Client: How does a binder grip a surface where an exposed tryptophan and small side chains lie among positively charged arginines? My target is an AlpA family phage regulatory protein from Pseudomonadota, and my starting design is a 72-residue minibinder.

Target: MPFHLPPPTNLDTLPNGCLIPVRDVARYTGIAIPTIWRWSASGRFPRAIRIGSRCTRWRIHEVRAWISDPTGWGTPHATEDSQ

Starting design: QSAFFNWFMRKARERVSKFDDEDDFFQFLYFEARKKGFPASSSEIDAAFDSAEILFRREMIRRYGLAYLLNQ

Predicted complex (target, then binder):
């Protein structure tokens, strides 16, 4: 384990193609990590992407879209299903 | 109880003792459920994950006793 962590990534400057880990999702959204997993599984939040056996990420553009309209995330009917 | 919920909770109960980090436990369950294509309604999946969270808390109390509750 490194004893020096890199500075936090400035998430506002990342290109839309970037993939971010769960800790950065939590920082960016304010959602607790257990809730990120639950809502990703139930369709209330963007799905996780497995890149490798120990490498799980979210697409930052989906996270940004969710931030813009959390109740509208998901299927075409999602804009009306959460009140 | 649906087949998904029963399967999910069996998987969770079989493995909860192997985890000491809630994030690792939920990541494991997420990808196990994803392998099945999340074959349940959104509300049932929410309920399954809520139940797994309770299960993890009970496991921590079993391992560490009331000290776990005081450190919440």
């Amino acid at each position: 384990m490194p004893f020096h962590l890199p500075p936090p990534t400035n998430l506002d400057t990342l290109p839309n193609g970037c993939l971010i880990p769960v800790r950065d999702v939590a920082r960016y959204t304010g959602i607790a990590i257990p809730t990120i997993w639950r809502w990703s599984a139930s369709g209330r939040f963007p799905r996780a992407i497995r890149i490798g056996s120990r490498c799980t990420r979210w697409r930052i553009h989906e996270v940004r879209a969710w931030i813009s309209d959390p109740t509208g995330w998901g299927t075409p009917h999602a804009t009306e299903d959460s009140q | 109880q649906s087949a998904f919920f029963n399967w999910f909770m069996r998987k969770a109960r079989e493995r909860v003792s192997k985890f000491d980090d809630e994030d690792d436990f939920f990541q494991f369950l997420y990808f196990e459920a994803r392998k099945k294509g999340f074959p349940a309604s959104s509300s049932e999946i929410d309920a399954a994950f809520d139940s797994a969270e309770i299960l993890f808390r009970r496991e921590m109390i079993r391992r560490y006793g009331l000290a776990y509750l005081l450190n919440q």

Consultant: It has to cover nonpolar surface while leaving charged groups either paired or in water. Here, binder helix 2 lies across target W37, and helix 3 faces target R38, A41 and S42. All structures and binding effects are computed estimates, untested by experiment.

Client: Binder Q27 touches target W37 and hydrogen-bonds to T56, I45 rests on target A41 and S42, and F49 meets target R38 and A41. Suppose Q27→N, I45→L and F49→L are introduced. What happens to binding?

Consultant: It is predicted to weaken greatly, with no reliable bound arrangement. Although conservative, these replacements shorten an amide, move a branch and remove a ring, which may together spoil the fit.

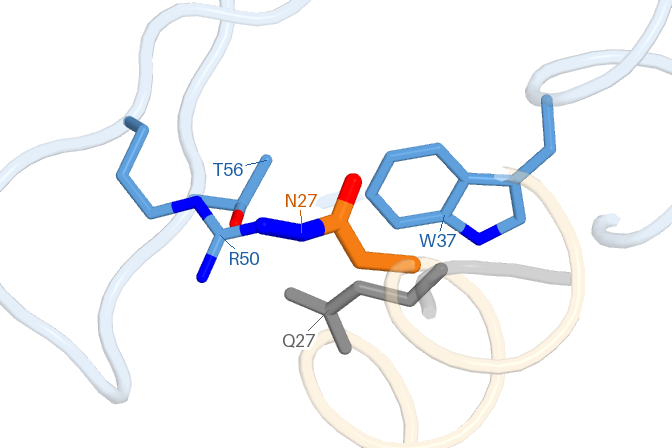
Q27→N near target W37, R50 and T56, with the old side chain gray, the new one orange and target residues blue. Each close-up shows one of several predicted models, with close polar atoms joined by dashes; a bond that most other predictions lack is treated as absent in the text.

Client: Binder R34 hydrogen-bonds to the target's A48 backbone, D46 bonds to target S42 and pairs with R44, and Y64 has no lasting contact. Is the R34→K, D46→E, Y64→G variant predicted to bind more strongly?

Consultant: Yes, it appears to, and it becomes the parent sequence, the base for further replacements. E46 keeps both partners and also lies against target R38 and S42, while K34 only grazes target A48. Glutamate's extra methylene may improve packing, though its contribution is not isolated.

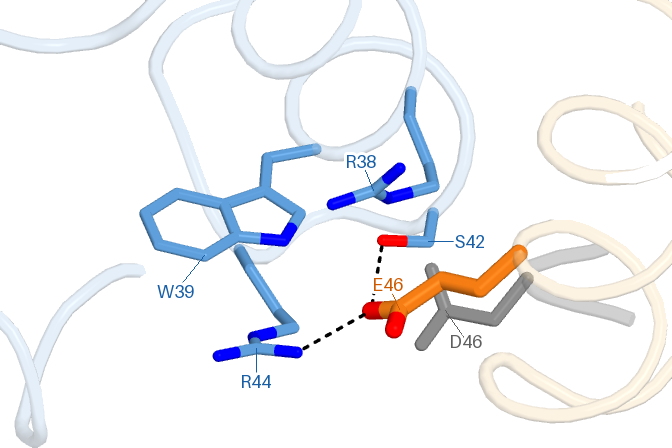
D46→E beside target R38, S42 and R44.

Client: Binder Y30 contacts target W37, S40, A41 and A48, hydrogen-bonding to the A48 backbone. Binder F38 covers target A41 and R47. Will Y30→N with F38→V engage the target more strongly?

Consultant: No, far less strongly in the prediction, which finds no convincing placement. Two small side chains probably cannot fill the space of two rings.

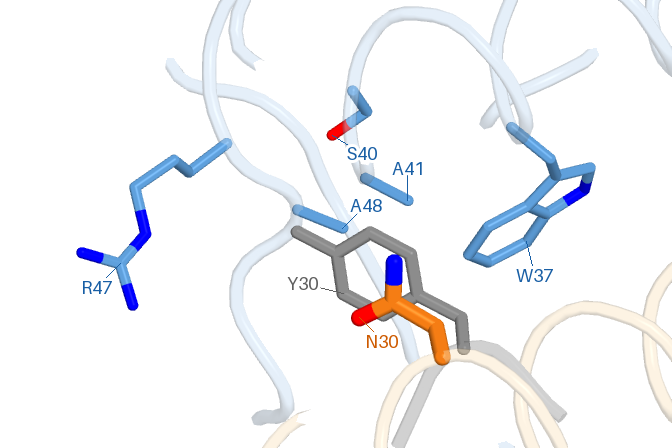
Y30→N among target W37, S40, A41 and A48.

Client: Y30→L changes that same tyrosine, and E46→T changes the acid touching target R38, S42 and R44. Does the pair gain or lose affinity against the parent sequence?

Consultant: It loses much of its predicted affinity, and its position becomes uncertain. Leucine cannot supply tyrosine's hydrogen bond, nor threonine a salt bridge, so both helices may lose an anchor.

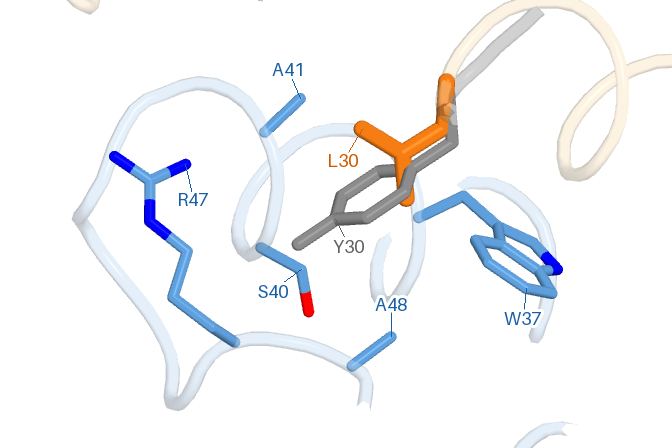
Y30→L overlaid on the parent pose, near target W37, A41 and A48.

Client: Evaluate Q27→Y, at the contact with target W37 and T56, plus I45→Q, over target A41 and S42. Better, worse or equivalent?

Consultant: A far worse binder, as modelled, without a dependable pose. Tyrosine may be too bulky there, and glutamine puts a polar amide where isoleucine covers the target's alanine.

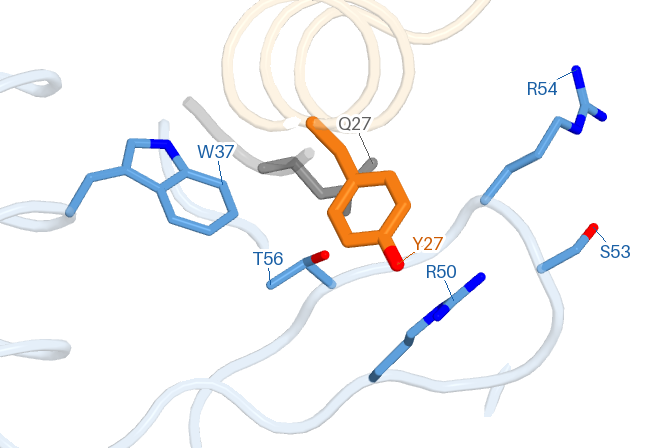
Q27→Y near target W37, R50 and T56.

Client: Binder K34 grazes target A48, E46 pairs with target R44, and E53 now rests on target P34. Suppose the binder takes K34→L, E46→I and E53→Q. What follows?

Consultant: Predicted binding falls sharply, and no clear complex emerges. Removing two acids beside an arginine-rich surface is a plausible cause.

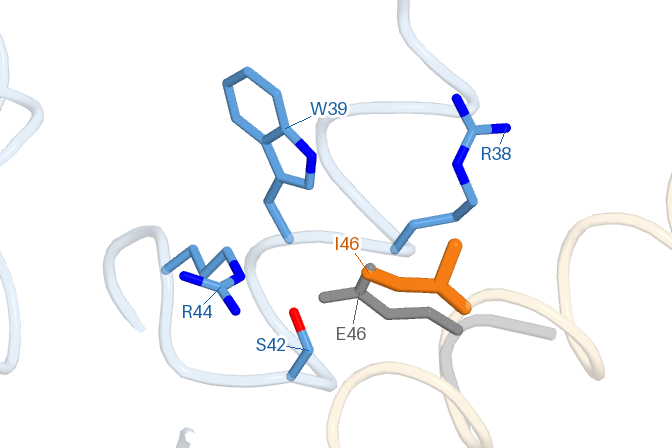
E46→I beside target R38, S42 and R44.

Client: Binder D23 lightly brushes target V22, I33 and W37, while F31 lies against target R50 and T56. Is the D23→Y, F31→I variant predicted to bind more strongly?

Consultant: No, it appears much weaker. Y23 packs against target I33, and I31 keeps target R50 but loses T56. Binder Q27 gains packing on target T56 and hydrogen bonds to the R54 and T56 backbones. Losing the flat ring at 31 may matter, but these contacts hardly explain so large a drop.

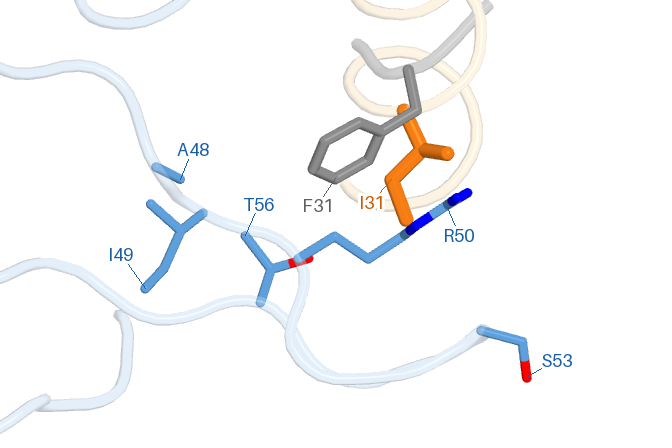
F31→I near target A48, R50 and T56.

Client: Binder E22 skims target P34, I45 covers target A41 and S42, and E46 reaches target R44. Will E22→D, I45→D and E46→D strengthen engagement?

Consultant: No, it is expected to be far weaker, with no trustworthy pose. Aspartate at 46 is tolerated in the starting design, so suspicion falls more on position 45, where a charge may become buried.

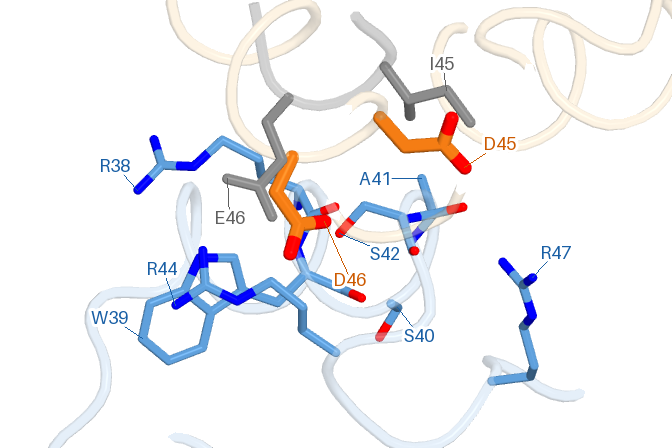
E46→D and I45→D overlaid on the parent pose, near target A41, S42 and R44.

Client: Binder F31 meets target R50 and T56, F38 meets target A41 and R47, and E46 pairs with target R44. Do F31→Q, F38→V and E46→K gain or lose affinity?

Consultant: They lose heavily in the prediction, leaving the docking unresolved. Lysine probably repels target R38 and R44, and two aromatic surfaces disappear as well.

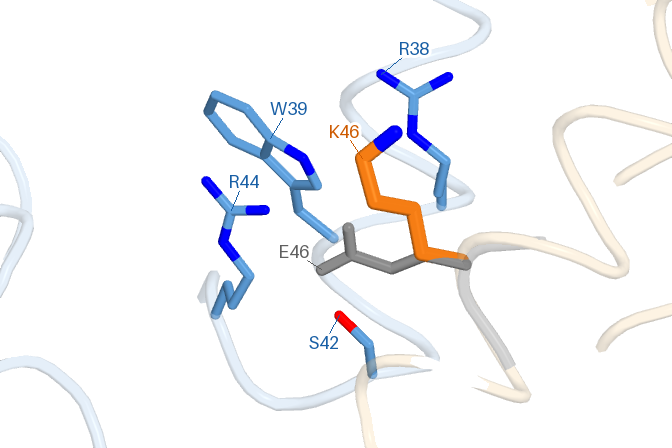
E46→K overlaid on the parent pose, beside target R38, S42 and R44.

Client: Binder E46 bonds to target S42 and R44, and D50 forms a salt bridge with target R38. How do you rate E46→T with D50→E?

Consultant: A worse binder, by prediction. Both new side chains touch target R38, but the hydrogen bond and both salt bridges are gone. E50 keeps its charge, which suggests that pairing also depends on side-chain length.

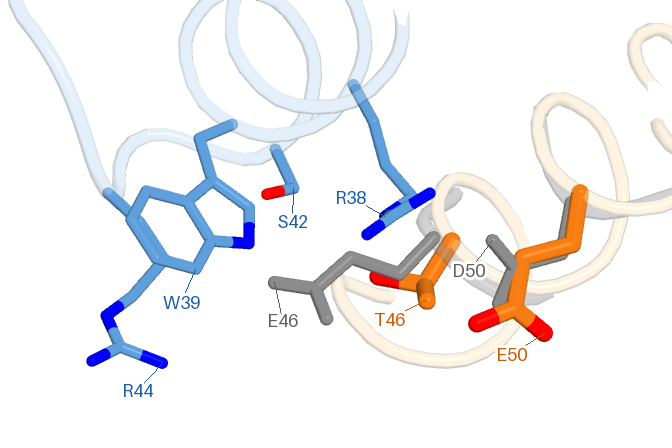
E46→T and D50→E beside target R38, S42 and R44.

Client: Binder Q27 and F31 both contact target T56, and E46 sits by target R38 and R44. Suppose Q27→F, F31→M and E46→R go in. What happens?

Consultant: Binding likely weakens a great deal, and the model offers no firm placement. Phenylalanine cannot make glutamine's hydrogen bond, and the new arginine would presumably face like charges.

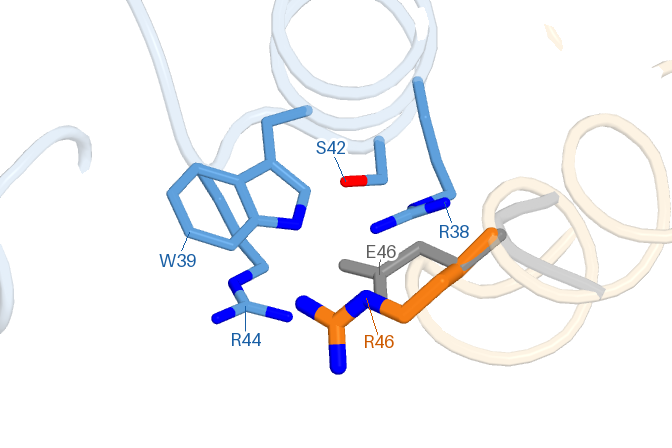
E46→R overlaid on the parent pose, beside target R38, S42 and R44.

Client: Binder Y30 bonds to the target's A48 backbone, and F49 covers target R38 and A41. Is the Y30→F, F49→N variant predicted to bind more tightly?

Consultant: No, it appears far weaker, with no settled pose. Position 30 keeps its ring but loses the hydroxyl, while 49 loses its ring altogether. Either loss, or both, could be responsible.

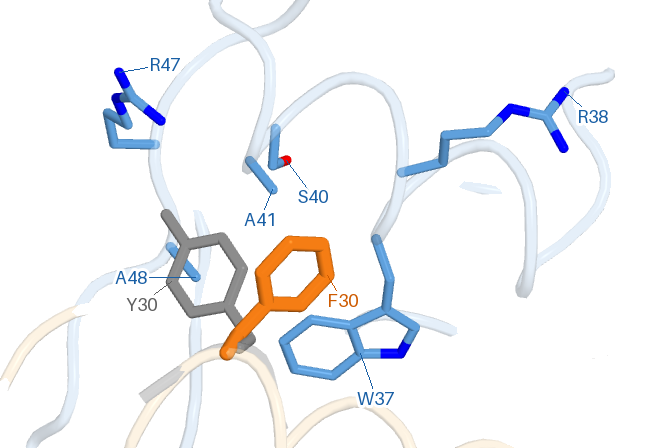
Y30→F overlaid on the parent pose, near target W37, A41 and A48.

Client: With binder F31 on target R50 and T56, and E53 on target P34, will F31→I and E53→R give a stronger hold?

Consultant: No, the computed hold is much weaker and the arrangement unclear. Branched isoleucine may fit poorly in place of a flat ring, and R53 may be repelled by target R38.

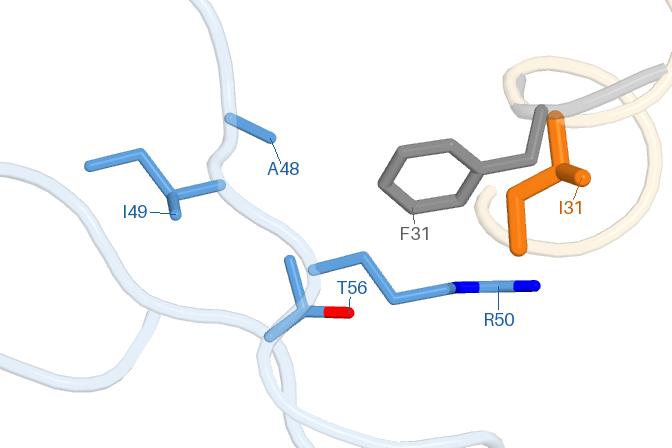
F31→I overlaid on the parent pose, near target A48, R50 and T56.

Client: The binder's loop residue F38 touches target A41 and R47, and its own S42 hydrogen-bonds to the backbone of target S42. Does F38→Y with S42→A gain or lose affinity?

Consultant: It loses predicted affinity. Y38 has no persistent contact, and A42 only brushes target S42. Alanine has no hydroxyl to offer, so the missing hydrogen bond may add to the cost of the lost loop contact.

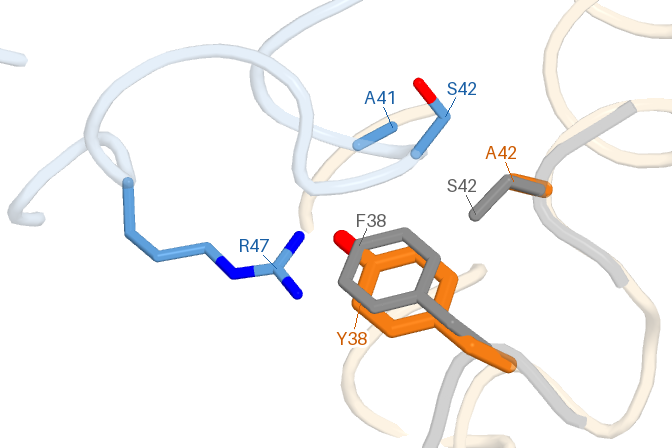
F38→Y and S42→A near target A41, S42 and R47.

Client: Binder E22 skims target P34, Q27 meets target W37 and T56, and E46 bonds to target S42 and R44. Evaluate E22→M, Q27→S and E46→D.

Consultant: A worse binder in the model. S27 keeps both partners, but M22 makes no steady contact and D46 merely grazes target R38. Binder F38 and D50 lose their packing, F31 picks up target I49, and K34 approaches the like-charged target R47. Since aspartate at 46 reaches its partners in the starting design, this may reflect a shifted interface more than length alone.

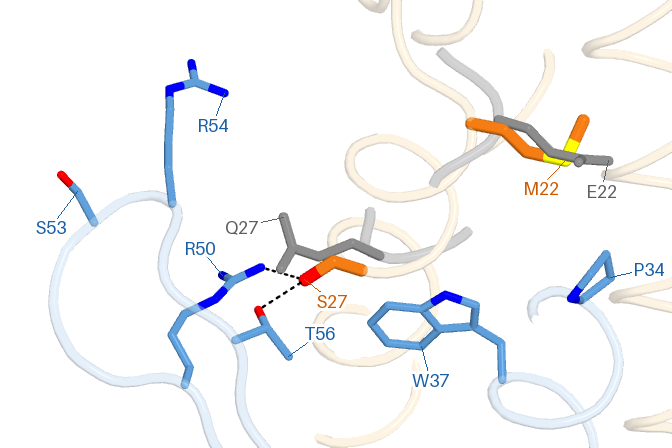
Q27→S and E22→M near target P34, W37 and T56.

Client: Binder D23 brushes target I33 and W37, I45 covers target A41 and S42, and E46 pairs with target R44. What if D23→I, I45→H and E46→Y are introduced?

Consultant: Binding is expected to weaken severely, with no credible docking. Two neighboring rings may crowd the surface around target S42, and the acid facing R44 is gone.

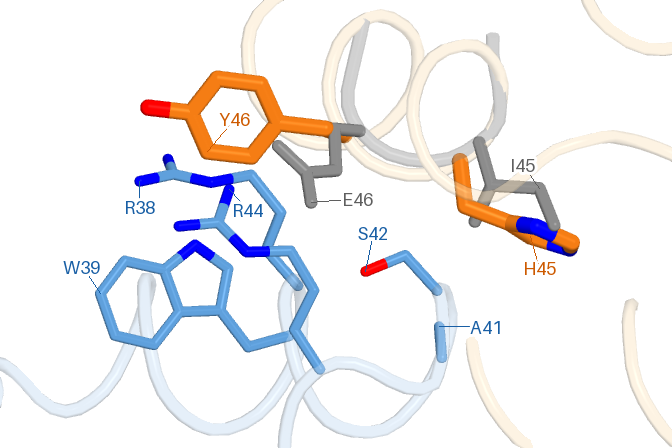
E46→Y and I45→H overlaid on the parent pose, near target A41, S42 and R44.

Client: Binder D23 has only those light contacts, while Q27 lies on target W37 and bonds to T56. Is the D23→N, Q27→E variant predicted to bind more strongly?

Consultant: Yes, it appears stronger, and it becomes the parent sequence. N23 packs against target I33 and W37 and hydrogen-bonds to the tryptophan. E27 keeps glutamine's contacts and adds a salt bridge to target R50, although binder F38 loses its packing. The pair in effect moves a negative charge from a nonpolar patch to an arginine, which plausibly explains the gain.

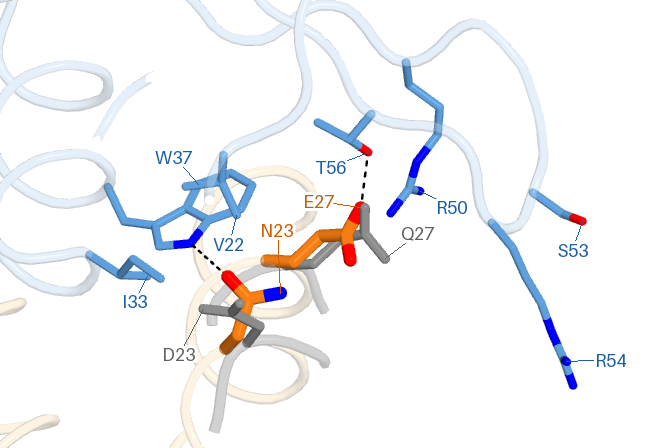
Q27→E and D23→N near target I33, W37, R50 and T56.

Client: Binder E27 now pairs with target R50, and F31 touches target A48, R50 and T56. Will E27→K with F31→I engage more strongly?

Consultant: No, far less strongly by prediction, and without a reliable pose. Lysine probably turns attraction to target R50 into repulsion. Every variant carrying F31→I fares badly, though that replacement never appears alone.

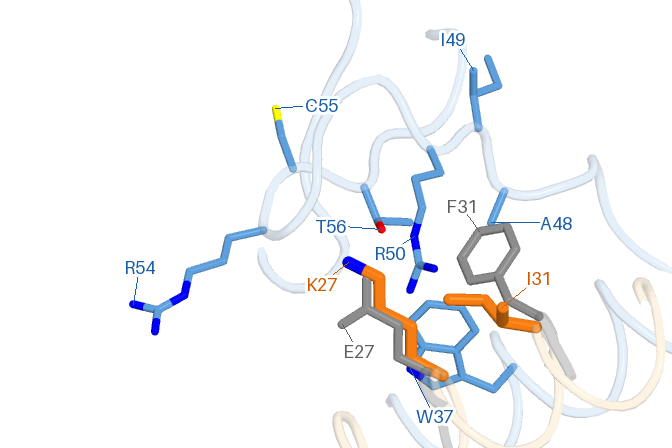
F31→I and E27→K overlaid on the parent pose, near target W37, R50 and T56.

Client: Binder E27, E46 and E53 form salt bridges with target R50, R44 and R38, respectively. Do E27→Y, E46→Y and E53→L gain or lose affinity?

Consultant: The predicted loss is large, and no bound geometry is convincing. None of the new side chains can balance an arginine's charge, which is the likeliest reason.

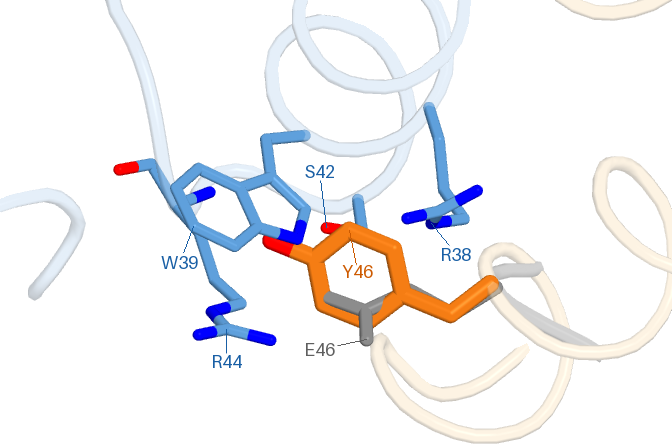
E46→Y overlaid on the parent pose, beside target R38, S42 and R44.

Client: Which design comes out best overall?

Consultant: The one carrying R34→K, D46→E and Y64→G together with D23→N and Q27→E. It is predicted to bind far better than the starting design, with a confidently modelled interface.

Final design: QSAFFNWFMRKARERVSKFDDENDFFEFLYFEAKKKGFPASSSEIEAAFDSAEILFRREMIRRGGLAYLLNQ

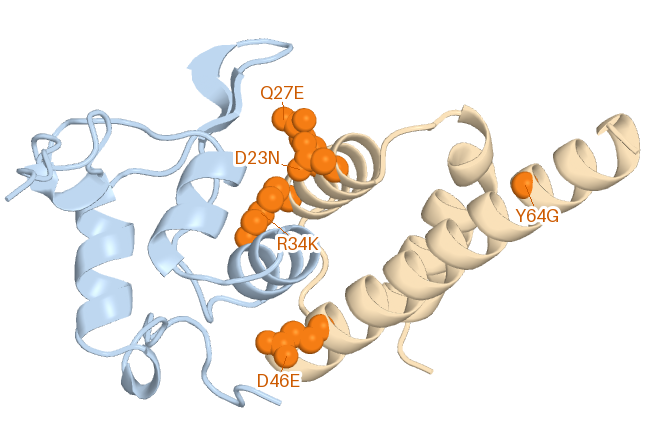
The whole final complex, with the target pale blue, the binder pale orange and side chains that differ from the start as orange spheres.

Client: So what does this target want from a binder?

Consultant: The predictions favor a nonpolar center bordered by well-placed acids. Binder F26, Y30 and F49 set rings around target W37, I45 covers target A41 and S42, and F31 lies against target R50 and T56. For charge, they favor binder E27 facing target R50, E46 facing target R44, and D50 and E53 facing target R38. Binder N23, Y30 and S42 add hydrogen bonds to target W37 and the backbones of A48 and S42, respectively.

They disfavor variants that remove the central rings, make binder position 45 polar, put bulky rings at 27 or 46, strip the acid from 46, or place positive charge at 27, 46 or 53. Because every variant combines replacements, each preference for a single position remains an inference.